At the center of this site sat a leucine that offered the binder both a greasy side chain to lean on and a stretch of backbone to hydrogen-bond with. It belonged to our target, the twitching motility protein PilT from Lentisphaerota, and the binder was a nanobody. Every structure and binding outcome here was predicted by computation, and none was measured.

The target sequence was: MKSIDTNILVRFLVGDDAAQAEIVRKTFERAERRGDSYFVCTAVVLELIWVLESVYELSGDEIRMSFEKMLQLPVLEFENRDIIAKLVESDRRHILDLPDLLIGLNAKIHGCDTTLTFDKKASGSTLFELLH

The starting nanobody was: QVQLQESGGGLVQAGGSLKLSCTASGLTFSDYSMGWFRQIARKKREFVASISSVGGRPNYLDSVKGRFIISRDDAKNTLYLQMNSLKPEDTAVYYCAASQAFFARGIPENYGYWGQGTQVTVSS

Folding the sequences together gives this model.
Amino acid sequence: MKSIDTNILVRFLVGDDAAQAEIVRKTFERAERRGDSYFVCTAVVLELIWVLESVYELSGDEIRMSFEKMLQLPVLEFENRDIIAKLVESDRRHILDLPDLLIGLNAKIHGCDTTLTFDKKASGSTLFELLH
Amino acid sequence: QVQLQESGGGLVQAGGSLKLSCTASGLTFSDYSMGWFRQIARKKREFVASISSVGGRPNYLDSVKGRFIISRDDAKNTLYLQMNSLKPEDTAVYYCAASQAFFARGIPENYGYWGQGTQVTVSS
């Protein structure tokens, strides 16, 4: 099984390079017909969220909707599907932006009680704790 | 074979309304972002409106925002453009386009399938 990096998912979601987007679409279609999948590590998920927010100016809701649909694609095997599901279900009014939410959730799933931070706003979440 | 067919164009007086339709075949319509583009004479195709395959707010060219409404009916494989308060500068050939990207937006290169176009003429 092979992994894919962030720019492959960007081409799949946004399609801002038509030639590369077509290559990605055909690659995923062939893999799906063969019952194959591609690994998507949590680091790529974090980078993807950042790129979609910063470069493409997608809203948190649009990003959640894209992950909701990507969870339905058998060709994508996420490192931790439970983290992705929690991002999709997160309330858009919550304190944490999506990257911070991902960081805190990933630590929690690995058995951490909290994630230390200097960010006073993030420390309002139970996932984070202010470092004094 | 993917086919997109526009209809609903015609001649209308300034201030009037038209509703364009685009029927799609040969694709799973709900998986596609859809867009409307327009072209005046020999100029480049201009983005008008787009609607994603995954939800969210439609995108509009600033000059049509508030006058035009893009919508889709996935059960009928049909894209719509309701054009209100039409102006002479809206006169163009209007094209329907489809993209496999979730968020193709206003970049024509992101759209892999195009219709033949329908003429809209707004008289003063």
């Amino acid at each position: 099984m092979k992994s894919i990096d962030t720019n492959i998912l960007v081409r799949f979601l946004v399609g801002d390079d038509a030639a590369q987007a077509e290559i990605v679409r055909k690659t995923f279609e062939r893999a799906e017909r063969r019952g194959d999948s591609y690994f998507v590590c949590t680091a790529v998920v974090l980078e993807l969220i950042w790129v979609l927010e910063s470069v493409y100016e997608l809203s948190g809701d649009e990003i959640r909707m894209s992950f909701e649909k990507m969870l339905q694609l058998p060709v994508l095997e996420f490192e931790n599907r439970d983290i992705i599901a929690k991002l999709v279900e997160s309330d858009r009014r919550h304190i944490l932006d999506l990257p911070d939410l991902l960081i805190g959730l990933n630590a929690k799933i690995h058995g951490c009680d909290t994630t230390l931070t200097f960010d006073k706003k993030a420390s309002g979440s139970t996932l984070f704790e202010l470092l004094h | 074979q993917v086919q997109l067919q526009e209809s609903g164009g015609g001649l209308v007086q300034a201030g009037g309304s038209l509703k364009l339709s685009c029927t799609a075949s040969g694709l799973t319509f709900s998986d596609y972002s859809m867009g409307w583009f327009r072209q005046i004479a020999r100029k480049k195709r201009e983005f008008v409106a787009s609607i994603s395959s995954v939800g969210g707010r439609p995108n509009y060219l600033d000059s049509v925002k508030g006058r035009f409404i893009i919508s889709r009916d996935d059960a009928k494989n049909t894209l719509y453009l309701q054009m209100n308060s039409l102006k002479p500068e809206d006169t163009a050939v209007y094209y329907c386009a489809a993209s496999q990207a979730f968020f193709a937006r206003g970049i024509p290169e992101n759209y892999g399938y195009w219709g033949q176009g329908t003429q809209v003429t707004v008289s003063s």

Residues were numbered sequentially along each chain, without an antibody scheme. At the outset, Phe102 and Phe103 in the binder's CDR3 loop hydrogen-bonded backbone to backbone with that leucine, target Leu13. From CDR2, Val54 rested on target Met65, and from CDR1, Asp31 formed a salt bridge with target Lys69.

## Pro58Thr + Gln100Phe

Modeling suggested that, upon Pro58Thr + Gln100Phe, the binder gained affinity. In CDR3, Gln100 had lain against target Arg25, and the phenylalanine reached target Ala21 as well, plausibly because a flat ring suited this helix surface. Position 58, in CDR2, made no steady contact either way, although neighboring Arg57 gained a salt bridge to target Glu62. Neither mutation could be credited alone, and both went forward in the current lead.

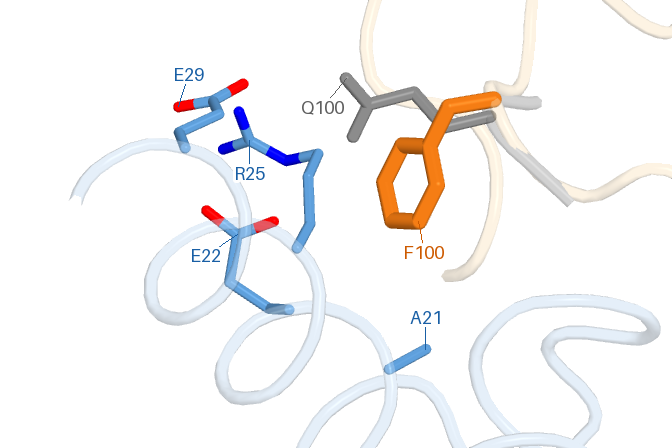
Gln100Phe is shown with the old side chain in gray, the new one in orange, and target Ala21, Glu22, Arg25 and Glu29 in blue. Dashes in these pictures mark polar contacts in a single prediction; the description keeps to bonds found in a majority of the models.

## Gly55Asp + Phe102Ile

The predicted effect of Gly55Asp + Phe102Ile on affinity was severely detrimental. Binder Phe102 had nestled among target Phe12, Leu13, Ser66, Lys69 and Met70, while Gly55 in CDR2 only grazed target Met65. The mutant could not be placed reliably, so its contacts were unknown. A branched isoleucine may have filled the ring's space poorly, but the aspartate could also have been responsible.

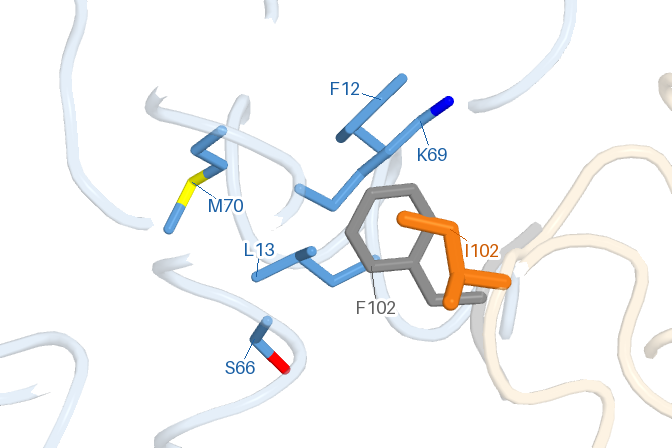
Phe102Ile is shown among target Phe12, Leu13, Ser66, Lys69 and Met70.

## Asp31Asn + Phe102Leu

Asp31Asn + Phe102Leu was expected to weaken binding. The first mutation removed the charge that had paired with target Lys69, and the second kept position 102 hydrophobic but took away its ring. Again no trustworthy pose emerged, and either loss might have explained the decline.

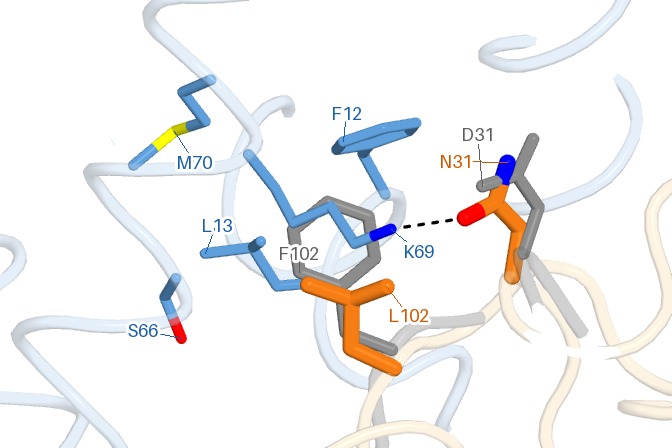
Phe102Leu and Asp31Asn are shown with target Phe12, Leu13, Ser66, Lys69 and Met70.

## Ala101Asn

Engineered into the current lead, Ala101Asn greatly tightened predicted binding. The CDR3 alanine had simply rested against target Val14. Asparagine kept that contact and added hydrogen bonds to the backbone of target Arg11 and Phe12. Carbonyls near the end of a helix often lack partners, and a short amide was probably well placed to satisfy them. This mutant became the current lead.

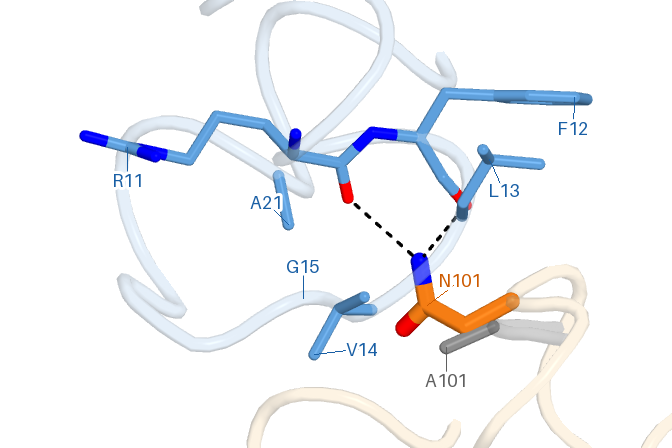
Ala101Asn is shown beside target Arg11, Phe12, Leu13 and Val14.

## Ser30Gln + Ile107Asp

On this prediction, Ser30Gln + Ile107Asp would make binding stronger. Ser30 in CDR1 had brushed target Lys69, whereas glutamine found no lasting partner. Ile107 in CDR3 had skimmed target Gly15, Asp16 and Ala18, and aspartate kept only the faint touch on Ala18. These contacts did not explain the gain. Both mutations were carried into the current lead.

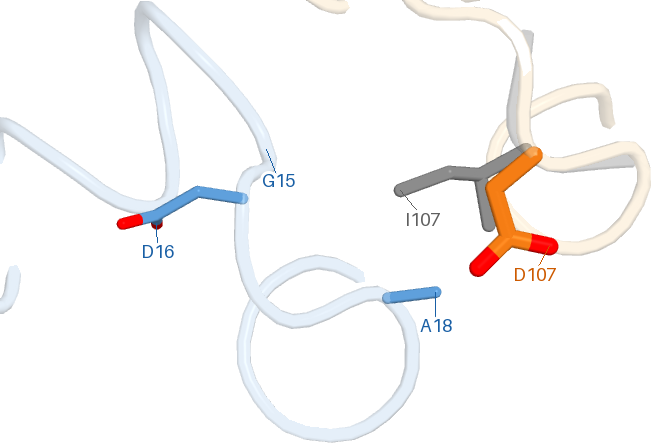
Ile107Asp is shown near target Gly15, Asp16 and Ala18.

## Phe103Met

Modeling suggested that, upon Phe103Met, the binder lost much of its affinity. The CDR3 ring had lain against target Leu58 and Glu62. Methionine kept the Leu58 contact and the backbone bond to target Leu13, but traded Glu62 for target Val14. Next door, binder Phe102 lost touch with target Met70. A flexible chain apparently could not brace this part of the loop as a rigid ring had.

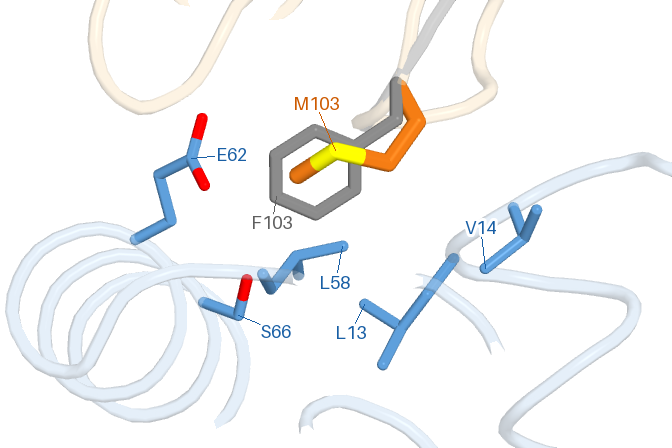
Phe103Met is shown with target Leu13, Val14, Leu58 and Glu62.

## Phe103Tyr

For Phe103Tyr, essentially no effect on affinity was expected. Tyrosine preserved the contacts with target Leu13 and Leu58, and hydrogen-bonded to target Ser66 and the backbone of Glu62. Keeping the ring seemed to be what counted, and the new bonds perhaps only repaid the cost of stripping water from the hydroxyl. The current lead kept its phenylalanine.

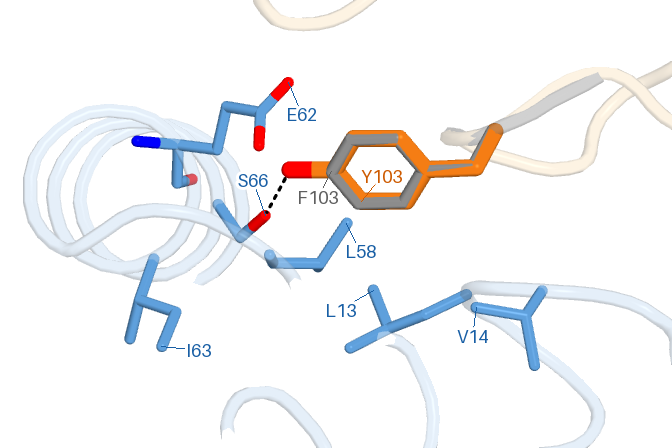
Phe103Tyr is shown with target Leu13, Leu58, Glu62 and Ser66.

## Asn101Ala

The reversion Asn101Ala was expected to weaken binding sharply. Alanine still touched target Val14, but the hydrogen bonds to the backbone of target Arg11 and Phe12 disappeared. Seen now from both directions, the value of this position appeared to lie in the amide.

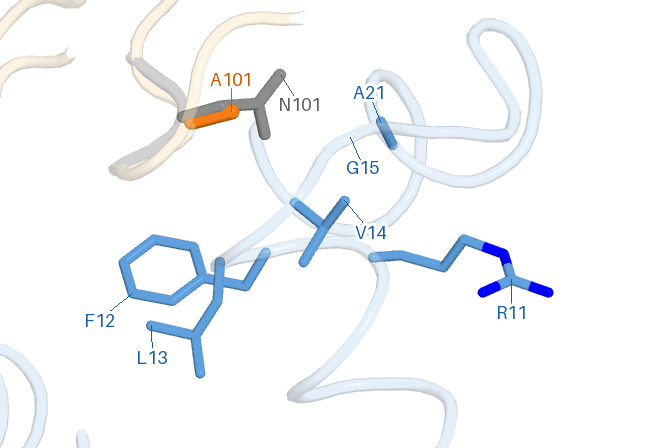
Asn101Ala is shown beside target Arg11, Phe12 and Val14.

## Gly55Thr + Arg105Tyr

Built into the current lead, Gly55Thr + Arg105Tyr loosened modeled binding considerably. Threonine settled against target Glu62 and Met65, but its neighbors Ser53 and Val54 lost their respective contacts with target Lys69 and Glu62. In CDR3, Arg105 had stretched along target Val14, Gly15 and Asp16, and tyrosine retained only Val14. Crowding in CDR2, the loss of a positive charge near Asp16, or both could have been the cause.

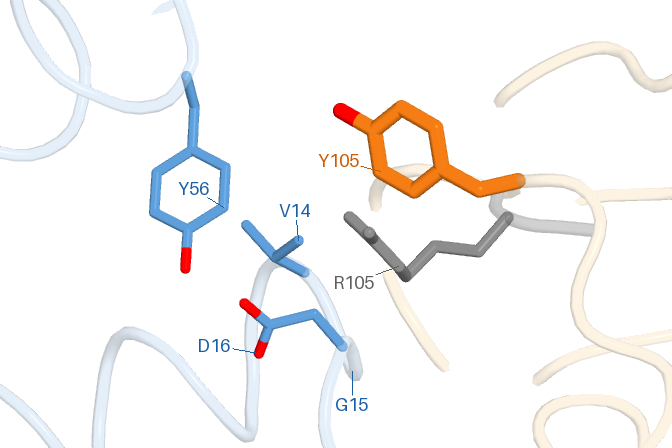
Arg105Tyr is shown with target Val14, Gly15, Asp16 and Tyr56.

## Phe100His + Asn101Trp

On this prediction, Phe100His + Asn101Trp would make binding far weaker. In the current lead, Phe100 covered target Phe12, Ala21 and Arg25, while Asn101 bonded to the target backbone. The mutant had no dependable pose. Histidine offered a more polar ring, and tryptophan was probably too bulky for the asparagine's niche, but their effects could not be separated.

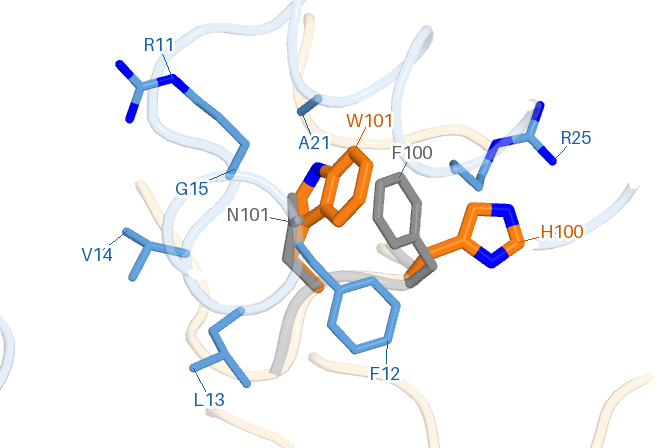
Asn101Trp and Phe100His are shown with target Arg11, Phe12, Val14, Ala21 and Arg25.

## Gly55Pro + Phe100Pro

Modeling suggested a steep loss of affinity upon Gly55Pro + Phe100Pro. Binder Pro100 held on to target Arg25 but gave up Phe12 and Ala21. Binder Pro55 pressed on target Met65, while nearby Ser53 lost its hydrogen bond to target Lys69. Proline restricts the backbone, so either loop may have been strained on top of the lost ring contacts.

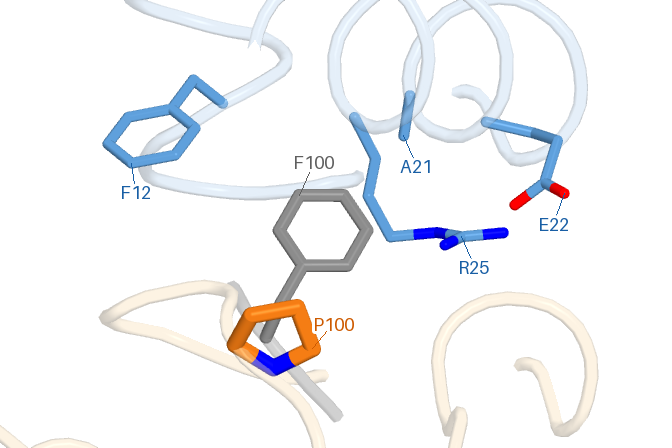
Phe100Pro is shown against target Phe12, Ala21, Glu22 and Arg25.

## Arg57Phe + Arg105Tyr

The computed effect of Arg57Phe + Arg105Tyr on affinity was strongly detrimental. Binder Arg57 had formed a salt bridge with target Glu62 and a hydrogen bond to the backbone of target Glu57, while binder Arg105 had lain beside target Asp16. No convincing complex was found for the mutant. Neutral rings were probably a poor match for these acidic surroundings, though neither mutation was tested alone.

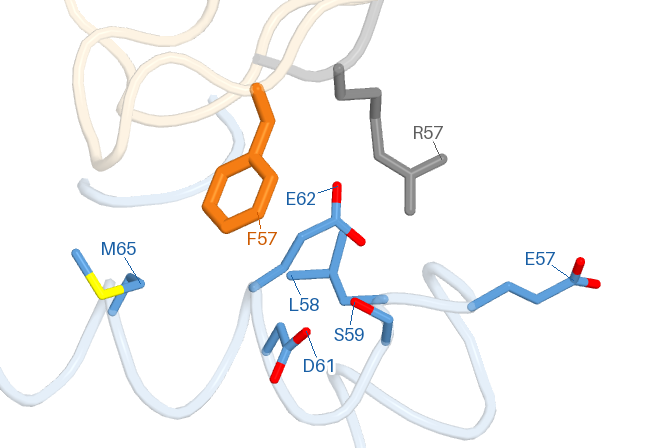
Arg57Phe is shown near target Glu57, Leu58, Ser59, Asp61 and Glu62.

## Asn101Glu + Phe102Ile

Asn101Glu + Phe102Ile was expected to weaken binding drastically. The mutant's placement was too uncertain to read contacts from. A charged glutamate cannot donate hydrogen bonds, so it presumably could not replace asparagine against the backbone of target Arg11 and Phe12. Isoleucine again removed the ring beside target Leu13, which may have compounded the problem.

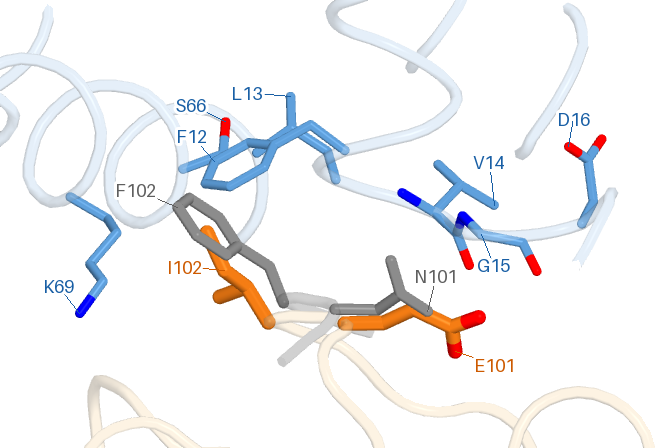
Phe102Ile and Asn101Glu are shown with target Phe12, Leu13, Val14, Ser66 and Lys69.

## Gly55Tyr

Introduced into the current lead, Gly55Tyr greatly loosened predicted binding. Where glycine had hardly reached target Met65, tyrosine lay against target Asp61 and Glu62 and hydrogen-bonded to Asp61 and Arg92. However, hydrogen bonds were lost between binder Asp31 and target Lys69, and between binder Arg57 and target Glu57. The large side chain seemed to win its own contacts by nudging the binder out of a better fit.

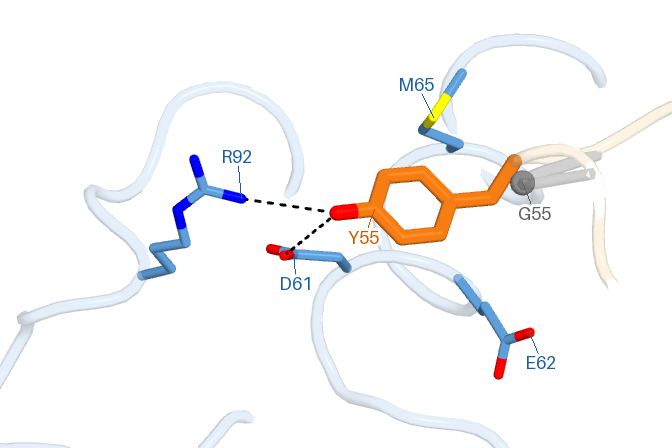
Gly55Tyr is shown with target Asp61, Glu62, Met65 and Arg92.

## Asn101Gly

On this prediction, Asn101Gly would make binding much weaker. Glycine merely brushed target Phe12 and Leu13, giving up both the amide's hydrogen bonds and the contact with target Val14. New contacts appeared elsewhere, including a hydrogen bond from binder Tyr113 to target Glu22, but evidently did not compensate.

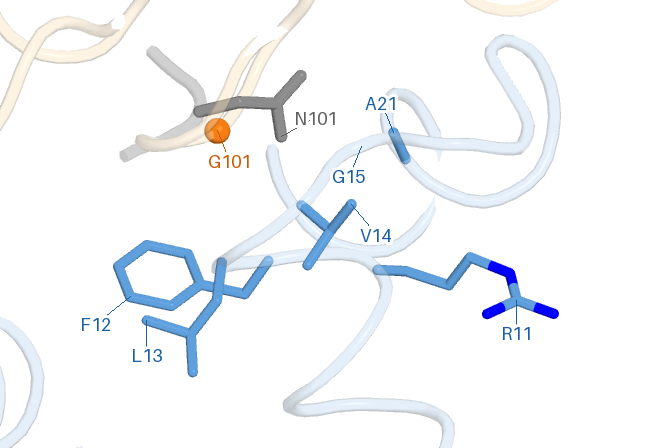
Asn101Gly is shown beside target Arg11, Phe12, Leu13 and Val14.

## The design and the site

The best design overall carried Ser30Gln + Pro58Thr + Gln100Phe + Ala101Asn + Ile107Asp. It was predicted to bind far better than the starting nanobody, with moderate confidence in the modeled interface.

Its sequence was: QVQLQESGGGLVQAGGSLKLSCTASGLTFQDYSMGWFRQIARKKREFVASISSVGGRTNYLDSVKGRFIISRDDAKNTLYLQMNSLKPEDTAVYYCAASFNFFARGDPENYGYWGQGTQVTVSS

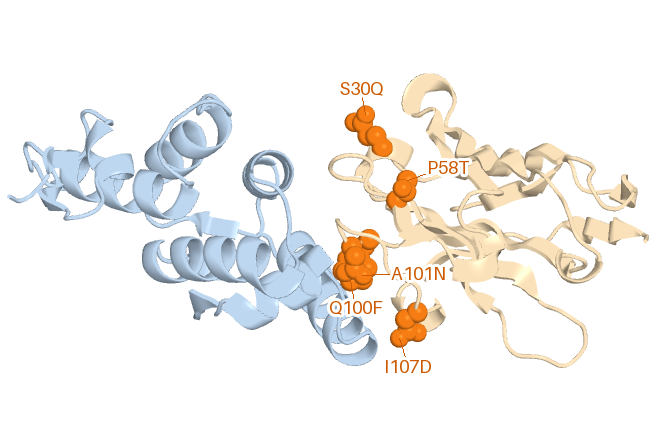
The whole final complex is shown with the target in pale blue, the binder in pale orange, and the side chains that differ from the start as orange spheres.

So what did this target want? The predictions favored an interface carried by binder positions 100 to 103. The clearest preferences were asparagine at 101, bonding to the backbone of target Arg11 and Phe12, and an aromatic ring at 103 against target Leu58, with phenylalanine and tyrosine about equal. Phenylalanine also appeared favored at 100 and 102, as did arginine at 57 and 105 near the target's acidic residues, although that evidence came only from paired mutations. Binder Asp31 and Ser53 supplied polar partners for target Lys69.

The predictions argued against shrinking binder Asn101, against methionine at 103 and, less directly, against bulk or negative charge at 101 and aliphatic side chains at 102. They also favored leaving glycine at 55, where every replacement belonged to a much poorer mutant and tyrosine did that damage alone, despite the contacts it added.